Replacements in an antibody Fv against a Paracoccus BLUF domain-containing protein

The starting design was an antibody Fv set against a helix and a neighbouring stretch of strand and loop on a BLUF domain-containing protein from Paracoccus.

Target sequence: MTSEHGPEDGLTHFLYRSNARANFTAEDLRTIVAEARNRNSSCGVTGCLHFEDGLFFQWLEGPKIALDMIIALIRNDPRHEDMTDLSYGPLTARRFADWSMRATDRHRASLLDWFASNQVSTIDRIAYAGSVSAFLVAISV

Starting design: VH: QVQLVQSGAEVKKPGSSVKVSCKASGGDFDDYVIHWVRQAPGQGLEWIGRIAPGGGKTNYNQKFKGRATITADKSTSTAYMELSSLRSEDTAVYYCAREDEVFPDYLDYWGQGTLVTVSS VL: QIQLTQSPSSLSASVGDRVTITCSASSSVGSIYWYQQKPGKAPKAWIYYTDNLESGVPSRFSGSGSGTDYTLTISSLQPEDFATYYCQQSSYDPLTFGGGTKVEIK

Predicted starting complex, target first:
């Protein structure tokens, strides 16, 4: 339902960063996105995946139970390592409602250049997570 | 399988408008991004703009801003491109194309093209 | 906007020849996409992200390059490869295409 009767009940978000395994290819990225779109559409999850310089950044949003199951799958996915949780918690409105999974990469926009232009602090983890999520929203159109 | 089927050829007079349709099948139209690209006879490819039908967001080549209008009707899985104030140099084959699911602005499926001829 | 200059604009070659097509960008881009177009047909997605072949593209095709200079190579030209090839950049709006390289039978 896309009606704006108020916040979607039980809506939760998750934002993380991780390292892609060595020899990760463009075809591997296509495979990950296709799997994510199929899985996410079946359980009401939406989001964005950005890949840049061997790093994944992903925002997921949806019903808490579905999201927690997907997070567990992501933690055990062998295609990446060194996963760092950046943000998790309730969400008042979806930020990527139109996308089962929007994929972006450096060709669309560079997160590193965006950080430099916005003088983002890497010491303040709340500000860092907020800046990553703002970047993902800005580039996902 | 993804398919894009476009409306038929049109002959138009200078100063008029044309609206070309692009009906999609074989996938979830709300997850598509549809681009419009034209090709004048014997010439290369020129990008007009794109629409994300799910949210209705558009981006245009500045060359066509003010003359081109790209829309989508989710209920019929159809994208449209309207070009106004036609001139003879607008004679071209107009293509719709779908953006790849991963690689932004990479056009993995193309419609068959619609010839628009502008002559007096 | 980014200008893409393809060279040569046309070439004649025999079956079995090695063919190299270049695409030069007016400033650095992150990657190039390639399309094949046969007369009277829509362009067809061919090579993505510089060097990845689309499904069904023969292994005699390859892509390479970085920055401003990119190439498409056909190692041993076949009759079905006679077409026009276009490069495309997507690093900057508006999307731009090269002028095309027409590969013809000698």
């Amino acid at each position: 339902m896309t009606s704006e009767h108020g916040p979607e009940d039980g809506l939760t978000h998750f934002l993380y960063r991780s390292n892609a395994r060595a020899n990760f290819t463009a075809e591997d990225l296509r495979t990950i996105v296709a799997e994510a779109r199929n899985r996410n559409s079946s359980c009401g999850v939406t989001g964005c995946l950005h890949f840049e310089d061997g790093l994944f950044f992903q925002w997921l949003e949806g019903p808490k139970i579905a999201l927690d199951m997907i997070i567990a799958l992501i933690r055990n996915d062998p295609r990446h390592e060194d996963m760092t949780d950046l943000s998790y918690g309730p969400l008042t409105a979806r930020r990527f409602a139109d996308w089962s999974m929007r994929a972006t990469d450096r060709h669309r926009a560079s997160l590193l250049d965006w950080f430099a232009s916005n003088q983002v602090s890497t010491i303040d983890r709340i500000a860092y997570a907020g800046s990553v999520s703002a970047f993902l929203v800005a580039i996902s159109v | 399988q993804v398919q894009l089927v476009q409306s038929g050829a049109e002959v138009k007079k200078p100063g008029s408008s044309v609206k070309v349709s692009c009906k999609a099948s074989g996938g979830d139209f709300d997850d598509y991004v549809i681009h419009w690209v034209r090709q004048a006879p014997g010439q290369g490819l020129e990008w007009i703009g794109r629409i994300a039908p799910g949210g209705g967001k558009t981006n245009y080549n500045q060359k066509f801003k003010g003359r081109a209008t790209i829309t989508a009707d989710k209920s019929t899985s159809t994208a449209y491109m309207e070009l106004s104030s036609l001139r003879s140099e607008d004679t071209a084959v107009y293509y719709c194309a779908r953006e790849d699911e991963v690689f932004p602005d990479y056009l993995d499926y193309w419609g068959q093209g619609t010839l628009v001829t502008v002559s007096s | 906007q980014i200008q893409l200059t393809q060279s040569p604009s046309s070439l004649s070659a025999s079956v079995g020849d090695r063919v190299t097509i270049t695409c030069s960008a007016s400033s650095s881009v992150g990657s190039i996409y390639w399309y094949q177009q046969k007369p009277g047909k829509a362009p067809k997605a061919w090579i993505y992200y510089t060097d990845n072949l689309e499904s069904g593209v023969p292994s005699r095709f390859s892509g390479s390059g970085s920055g401003t200079d990119y190439t498409l190579t056909i190692s041993s030209l076949q009759p079905e490869d006679f077409a026009t090839y276009y490069c495309q950049q997507s690093s900057y709006d508006p999307l731009t295409f090269g002028g095309g390289t027409k590969v013809e039978i000698k």

All structures and binding changes here were computed, and none was confirmed by measurement. Numbering is sequential along each chain and follows no antibody scheme.

CDR-H3 lay along the helix, with heavy Val102 and Phe103 against target Ala26, Leu29, Arg30 and Val33. Around them, acidic binder residues paired with target Arg30, Arg37 and Arg102. CDR-H1 and CDR-H2 met the target loop from Asp98 to Ser100, while CDR-L1 and CDR-L2 reached target His107. This design was the first baseline.

The first replacements were heavy D30N and light G30R. Heavy Asp30, in CDR-H1, had grazed target Asp98, and the backbone of light Gly30, in CDR-L1, had hydrogen-bonded to target His107. The prediction flagged a possible affinity gain, and the design became the baseline. Heavy Asn30 remained peripheral, light Arg30 bonded to the His107 backbone, and light Tyr49 gained a hydrogen bond to target Asp105, although light Tyr48 lost one to target Glu27. The light chain may have seated better, but neither replacement was tested alone.

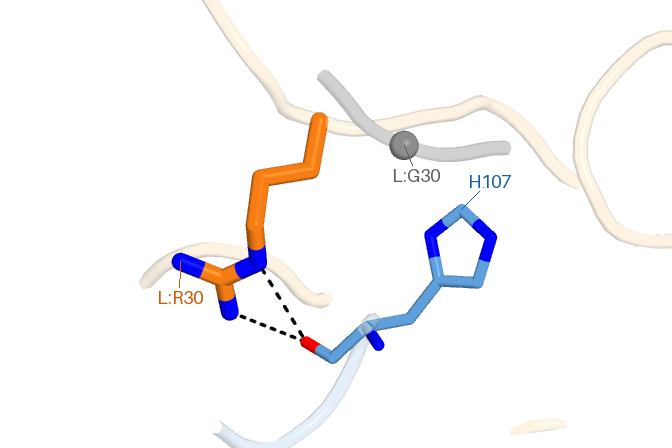
Light G30R beside target His107, with the old side chain gray, the new one orange and the target blue. The close-ups each come from a single predicted structure, whose polar contacts are dashed; the text follows the consensus of the predictions, so the two can differ.

Heavy E101L was paired with light R30K. Glu101, in CDR-H3, had held target Arg37 through a salt bridge, a backbone hydrogen bond and packing, while light Arg30 had bonded to target His107. The design was predicted to bind about as before and was not kept. Leu101 still lay against Arg37, and Lys30 against His107, suggesting that packing could stand in for these polar contacts.

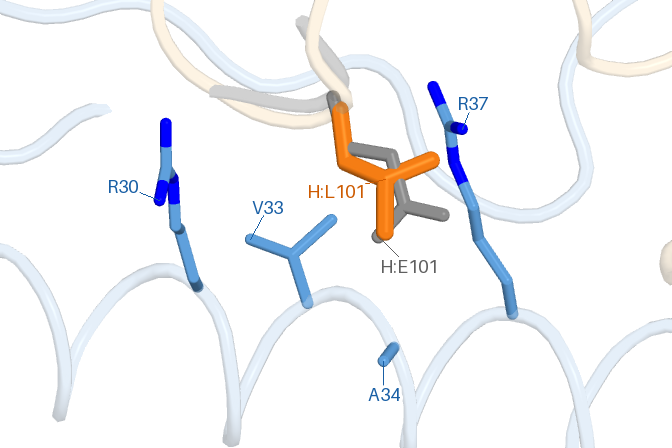
Heavy E101L with target Arg30, Val33, Ala34 and Arg37.

Next came heavy G55Y and light E54V. Gly55, in CDR-H2, had brushed target Asp98, and Glu54, in CDR-L2, had formed a salt bridge with target Arg30. Once both were made, the modelled interaction was severely undermined. The Fv could not be placed reliably. Crowding at the glycine or loss of the charge pair could each have been responsible.

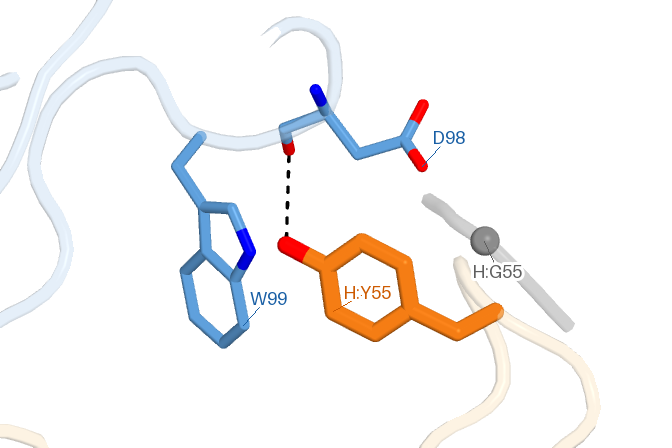
Heavy G55Y near target Asp98 and Trp99.

Heavy D31L and light Y49F altered two hydrogen-bonding residues. Asp31, in CDR-H1, had bonded to the side chain and backbone of target Ser100 and rested against target Arg37. Tyr49, in CDR-L2, had bonded to target Asp105 and packed against it and His107. With both replacements present, predicted binding appeared greatly diminished. No dependable arrangement emerged, possibly because polar anchors had been removed from both chains at once.

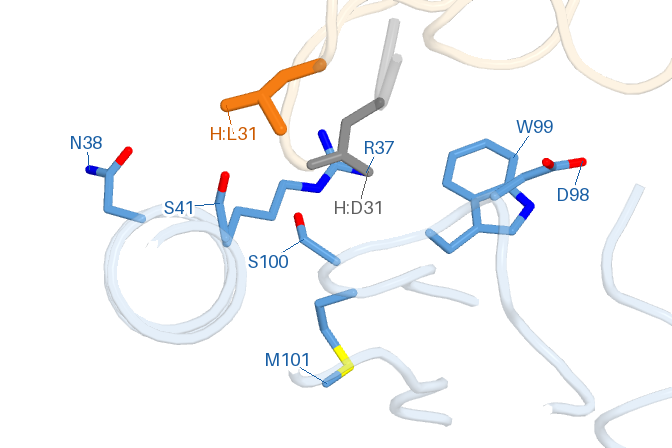
Heavy D31L among target Arg37, Ser41, Trp99 and Ser100.

Heavy D100Q, in CDR-H3, came with light R30T. Asp100 had made a salt bridge to target Arg30, and the light-chain arginine had bonded to the backbone of target His107. With these in place, computed binding fell sharply, and the geometry of the complex was uncertain. Neutralizing a partner of target Arg30 was a plausible cause, though the threonine may have contributed.

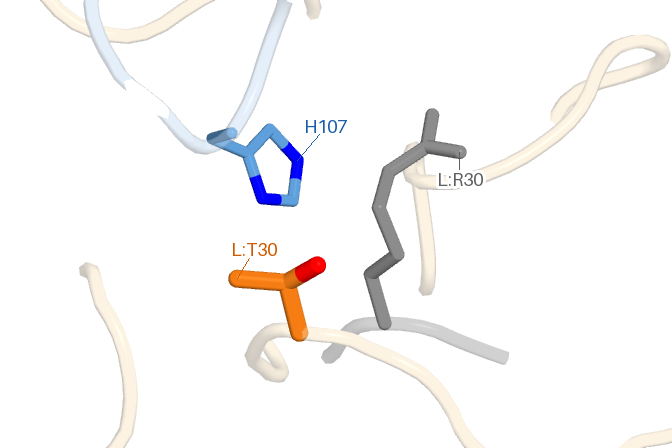
Light R30T beside target His107.

Heavy D31F and light R30Q replaced the hydrogen-bond partners of target Ser100 and His107, respectively. The pair was a large predicted loss for binding and gave no trustworthy structure. A phenyl ring cannot reproduce the hydrogen bonds of aspartate, which may have mattered, but its effect could not be separated from the glutamine's.

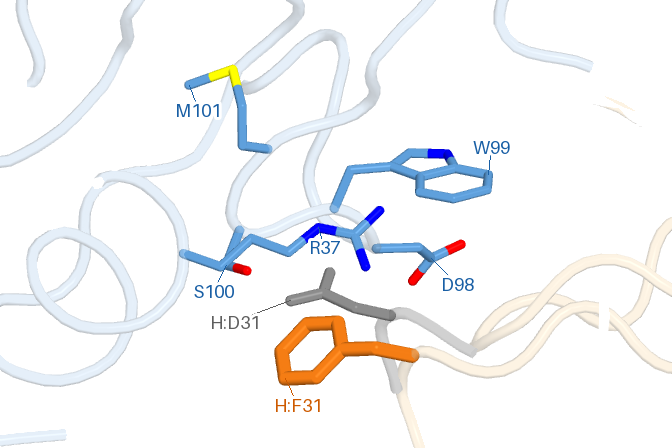
Heavy D31F with target Arg37 and the loop from Asp98 to Met101.

Heavy E99Q and light E54D changed two salt bridges, from CDR-H3 Glu99 to target Arg102 and from light Glu54 to target Arg30. The calculation pointed to an affinity loss. The shorter Asp54 still reached its arginine, whereas Gln99 made no lasting contact with the target. That made the heavy-chain replacement the likelier cause, without proving it.

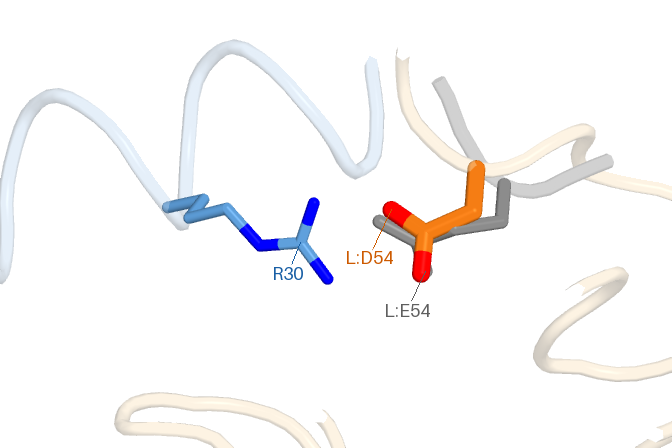
Light E54D beside target Arg30.

Light Y49N, on its own, replaced the ring that had lain against target Asp105 and His107. The Fv was expected to bind much as before, and the baseline stayed. Asn49 gave up Asp105 but hydrogen-bonded to His107 and packed against it, while heavy Phe103 traded contact with target Arg30 for Asp105. A smaller polar residue apparently sufficed here.

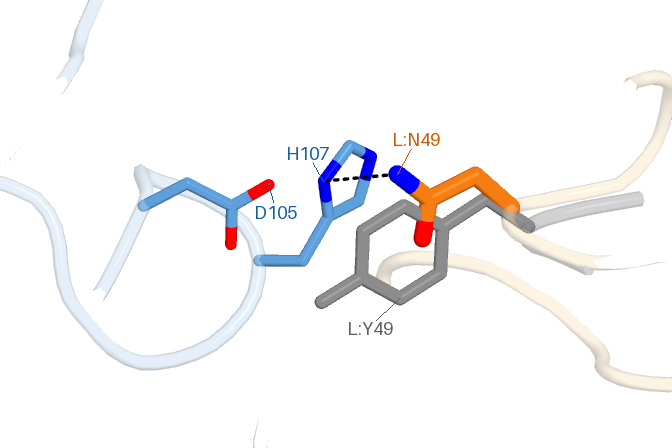
Light Y49N with target Asp105 and His107.

Heavy E99I, also alone, put a branched hydrocarbon in place of the acid paired with target Arg102. Once it was made, the predicted interaction was badly weakened, and no convincing placement was found. Taken with the glutamine design, this suggested a preference for an acid here, whether for pairing with the target or for supporting the shape of CDR-H3.

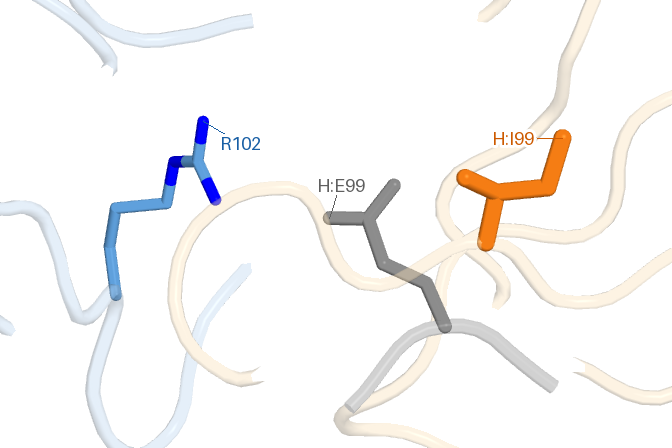
Heavy E99I beside target Arg102.

Light R30G and light E54V removed the arginine bonded to target His107 and the glutamate paired with target Arg30. In their presence, modelled binding appeared much reduced, with no settled orientation for the Fv. Because the starting design had docked with glycine at light position 30, suspicion fell mainly on the valine.

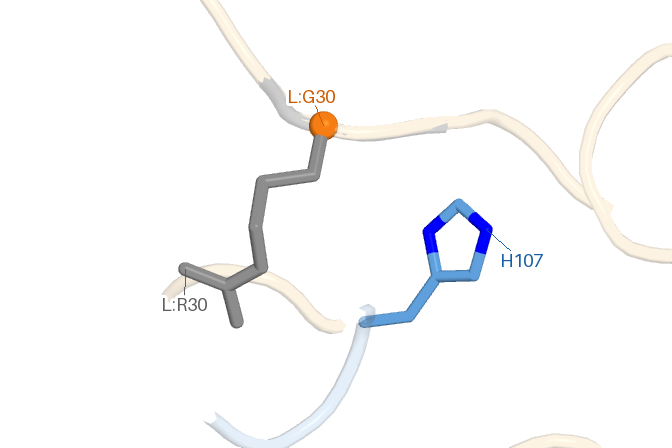
Light R30G near target His107, with the variant laid onto the baseline's pose.

Heavy D31W exchanged only the aspartate that had bonded to target Ser100 and leaned on target Arg37. With tryptophan in place, predicted binding fell. The indole spread across target Asp98, Trp99 and Ser100 but made neither of the old hydrogen bonds. Hydrophobic surface seemed a poor substitute for them, consistent with the leucine and phenylalanine designs.

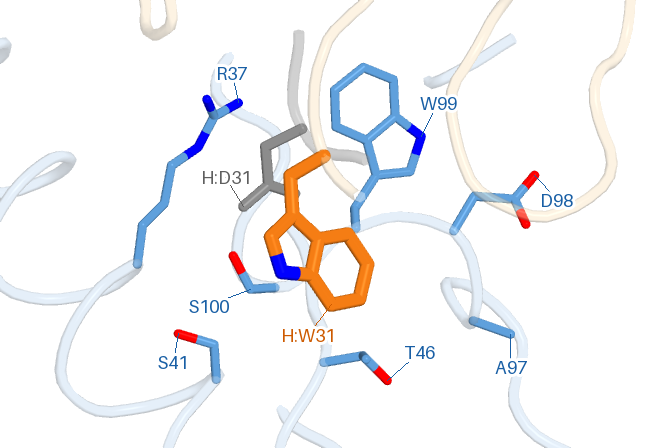
Heavy D31W among target Arg37, Asp98, Trp99 and Ser100.

Heavy D28M and heavy A52S changed two marginal contacts. Asp28, in CDR-H1, had skimmed target Ser41 and Ser100, and Ala52, in CDR-H2, had just reached target Trp99 and Val141. The pair was computed to be binding-neutral and was not carried forward. Met28 found no stable partner and Ser52 only grazed Trp99, so probably little was lost or gained. Target Arg37 exchanged some contact with heavy Glu101 for a bond to the backbone of heavy Asp31.

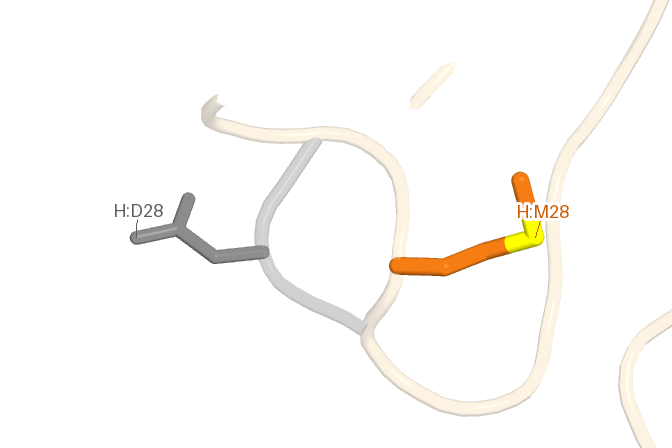
Heavy D28M, with the old binder laid onto the new pose and no target residue near enough to draw.

Heavy G54L was combined with heavy D100N. Gly54, in CDR-H2, had lightly touched target Asp98, and Asp100 had paired with target Arg30. The prediction indicated a loss of affinity. Leu54 packed against target Asp98 and Trp99, but Asn100 scarcely reached the arginine. Heavy Asp31 also lost its bond to the backbone of target Ser100, and heavy Pro104 left target Arg108. The added packing apparently did not repay these losses, and may have caused some of them.

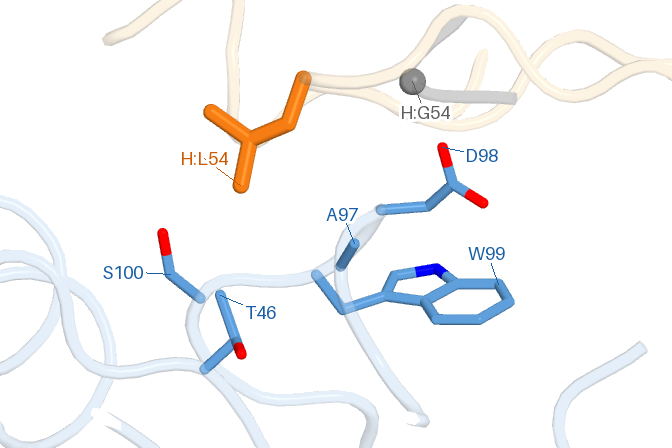
Heavy G54L with target Thr46 and residues Ala97 to Ser100.

Heavy P104S replaced the CDR-H3 proline that had rested against target Arg108. This design was predicted to bind more readily and became the baseline. Ser104 kept that contact, and the backbone of heavy Asp31 gained a hydrogen bond to target Arg37. The local contacts did not explain the gain, though removing the proline ring may have let the loop settle more comfortably.

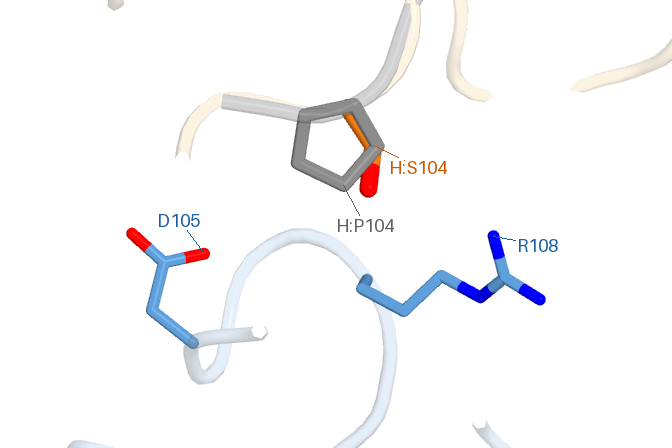
Heavy P104S with target Asp105 and Arg108.

Light Y48A and light Y49Q removed adjacent rings. Framework Tyr48 had packed against target Ala26, and Tyr49 against target Asp105 and His107. Once both were made, the modelled interaction was weakened. Gln49 preserved the hydrogen bond to Asp105 and the contact with His107, but Ala48 fell short of the target. Heavy Phe103 also lost Ala26, and heavy Asp31 loosened on target Ser100, although heavy Asp105 gained a salt bridge to target Arg108. Since asparagine had been tolerated at light position 49, the missing Tyr48 ring was the likelier cause.

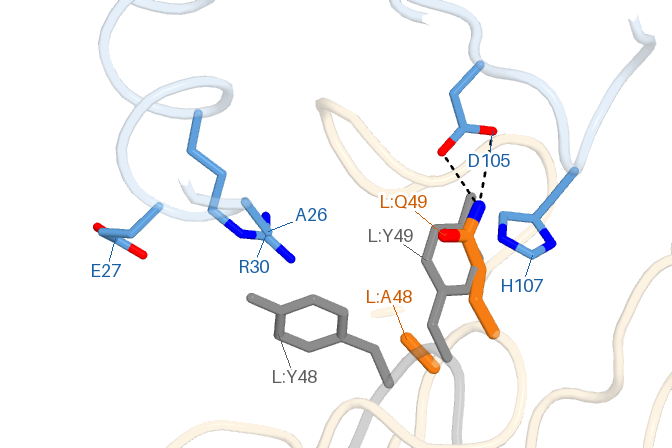
Light Y48A and Y49Q with target Ala26, Glu27, Arg30, Asp105 and His107.

Heavy Y106E and light E54W both lay near target Arg30, which CDR-H3 Tyr106 had brushed and Glu54 had held in a salt bridge. In their presence, computed binding appeared greatly diminished. Trp54 packed against the arginine without balancing its charge, Glu106 made no consistent contact, and heavy Arg50 came close to the similarly charged target Arg108. The lost salt bridge was a likely contributor, as in both designs carrying light E54V.

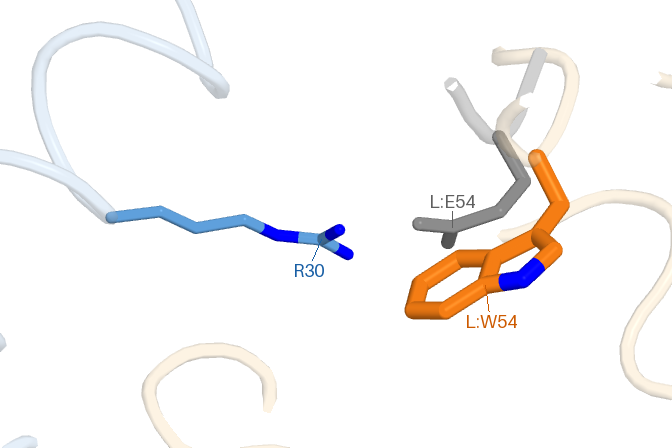
Light E54W beside target Arg30.

Heavy D28N and heavy A52Y revisited the slight contacts of Asp28 with target Ser41 and Ser100 and of Ala52 with target Trp99. With both in place, predicted binding rose, and the design became the baseline. Asn28 hydrogen-bonded to Ser100 and Tyr52 packed against Trp99, so either could have helped. Heavy Glu101 picked up its salt bridge to target Arg37 again, while heavy Glu99 lost its bridge to target Arg102, suggesting that this pairing was not the whole of Glu99's role.

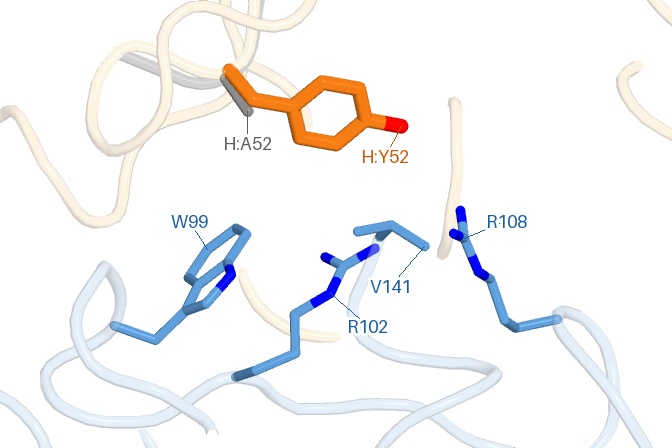
Heavy A52Y with target Trp99, Arg102, Arg108 and Val141.

That design was the best of the series and was predicted to bind far better than the start. It carried heavy D28N, D30N, A52Y and P104S together with light G30R, and its interface was modelled with confidence.

Final design: VH: QVQLVQSGAEVKKPGSSVKVSCKASGGNFNDYVIHWVRQAPGQGLEWIGRIYPGGGKTNYNQKFKGRATITADKSTSTAYMELSSLRSEDTAVYYCAREDEVFSDYLDYWGQGTLVTVSS VL: QIQLTQSPSSLSASVGDRVTITCSASSSVRSIYWYQQKPGKAPKAWIYYTDNLESGVPSRFSGSGSGTDYTLTISSLQPEDFATYYCQQSSYDPLTFGGGTKVEIK

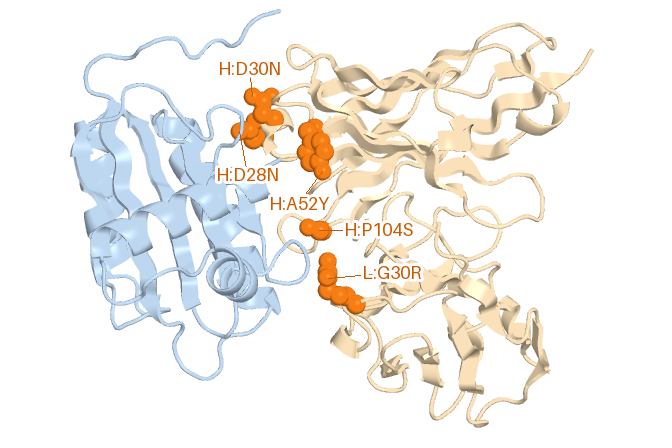
The whole final complex, with the target pale blue, the binder pale orange and the side chains that differ from the start as orange spheres.

Against this target, the predictions favored a hydrophobic patch ringed by acids on the helix. Heavy Val102 and Phe103, which were never varied, supplied the packing along with light Tyr48, while heavy Asp100 and light Glu54 shared target Arg30. Every design lacking an acid at either of those two positions fared worse, though each also carried a second replacement. Single replacements gave firmer support for aspartate at heavy 31, facing target Ser100, and for glutamate at heavy 99, even though its salt bridge did not persist.

Around that core, the predictions favored serine over proline at heavy 104, and a hydrogen-bonding amide at heavy 28 together with an aromatic ring at heavy 52 against target Trp99. Near target His107 they accepted arginine or lysine at light 30 and tyrosine or asparagine at light 49, and heavy 101 seemed able to do without its charge. They argued against removing both light-chain tyrosines at 48 and 49, and above all against trading the acids at heavy 31, 99 and 100 or light 54 for neutral or bulky hydrophobic side chains, even where these added packing.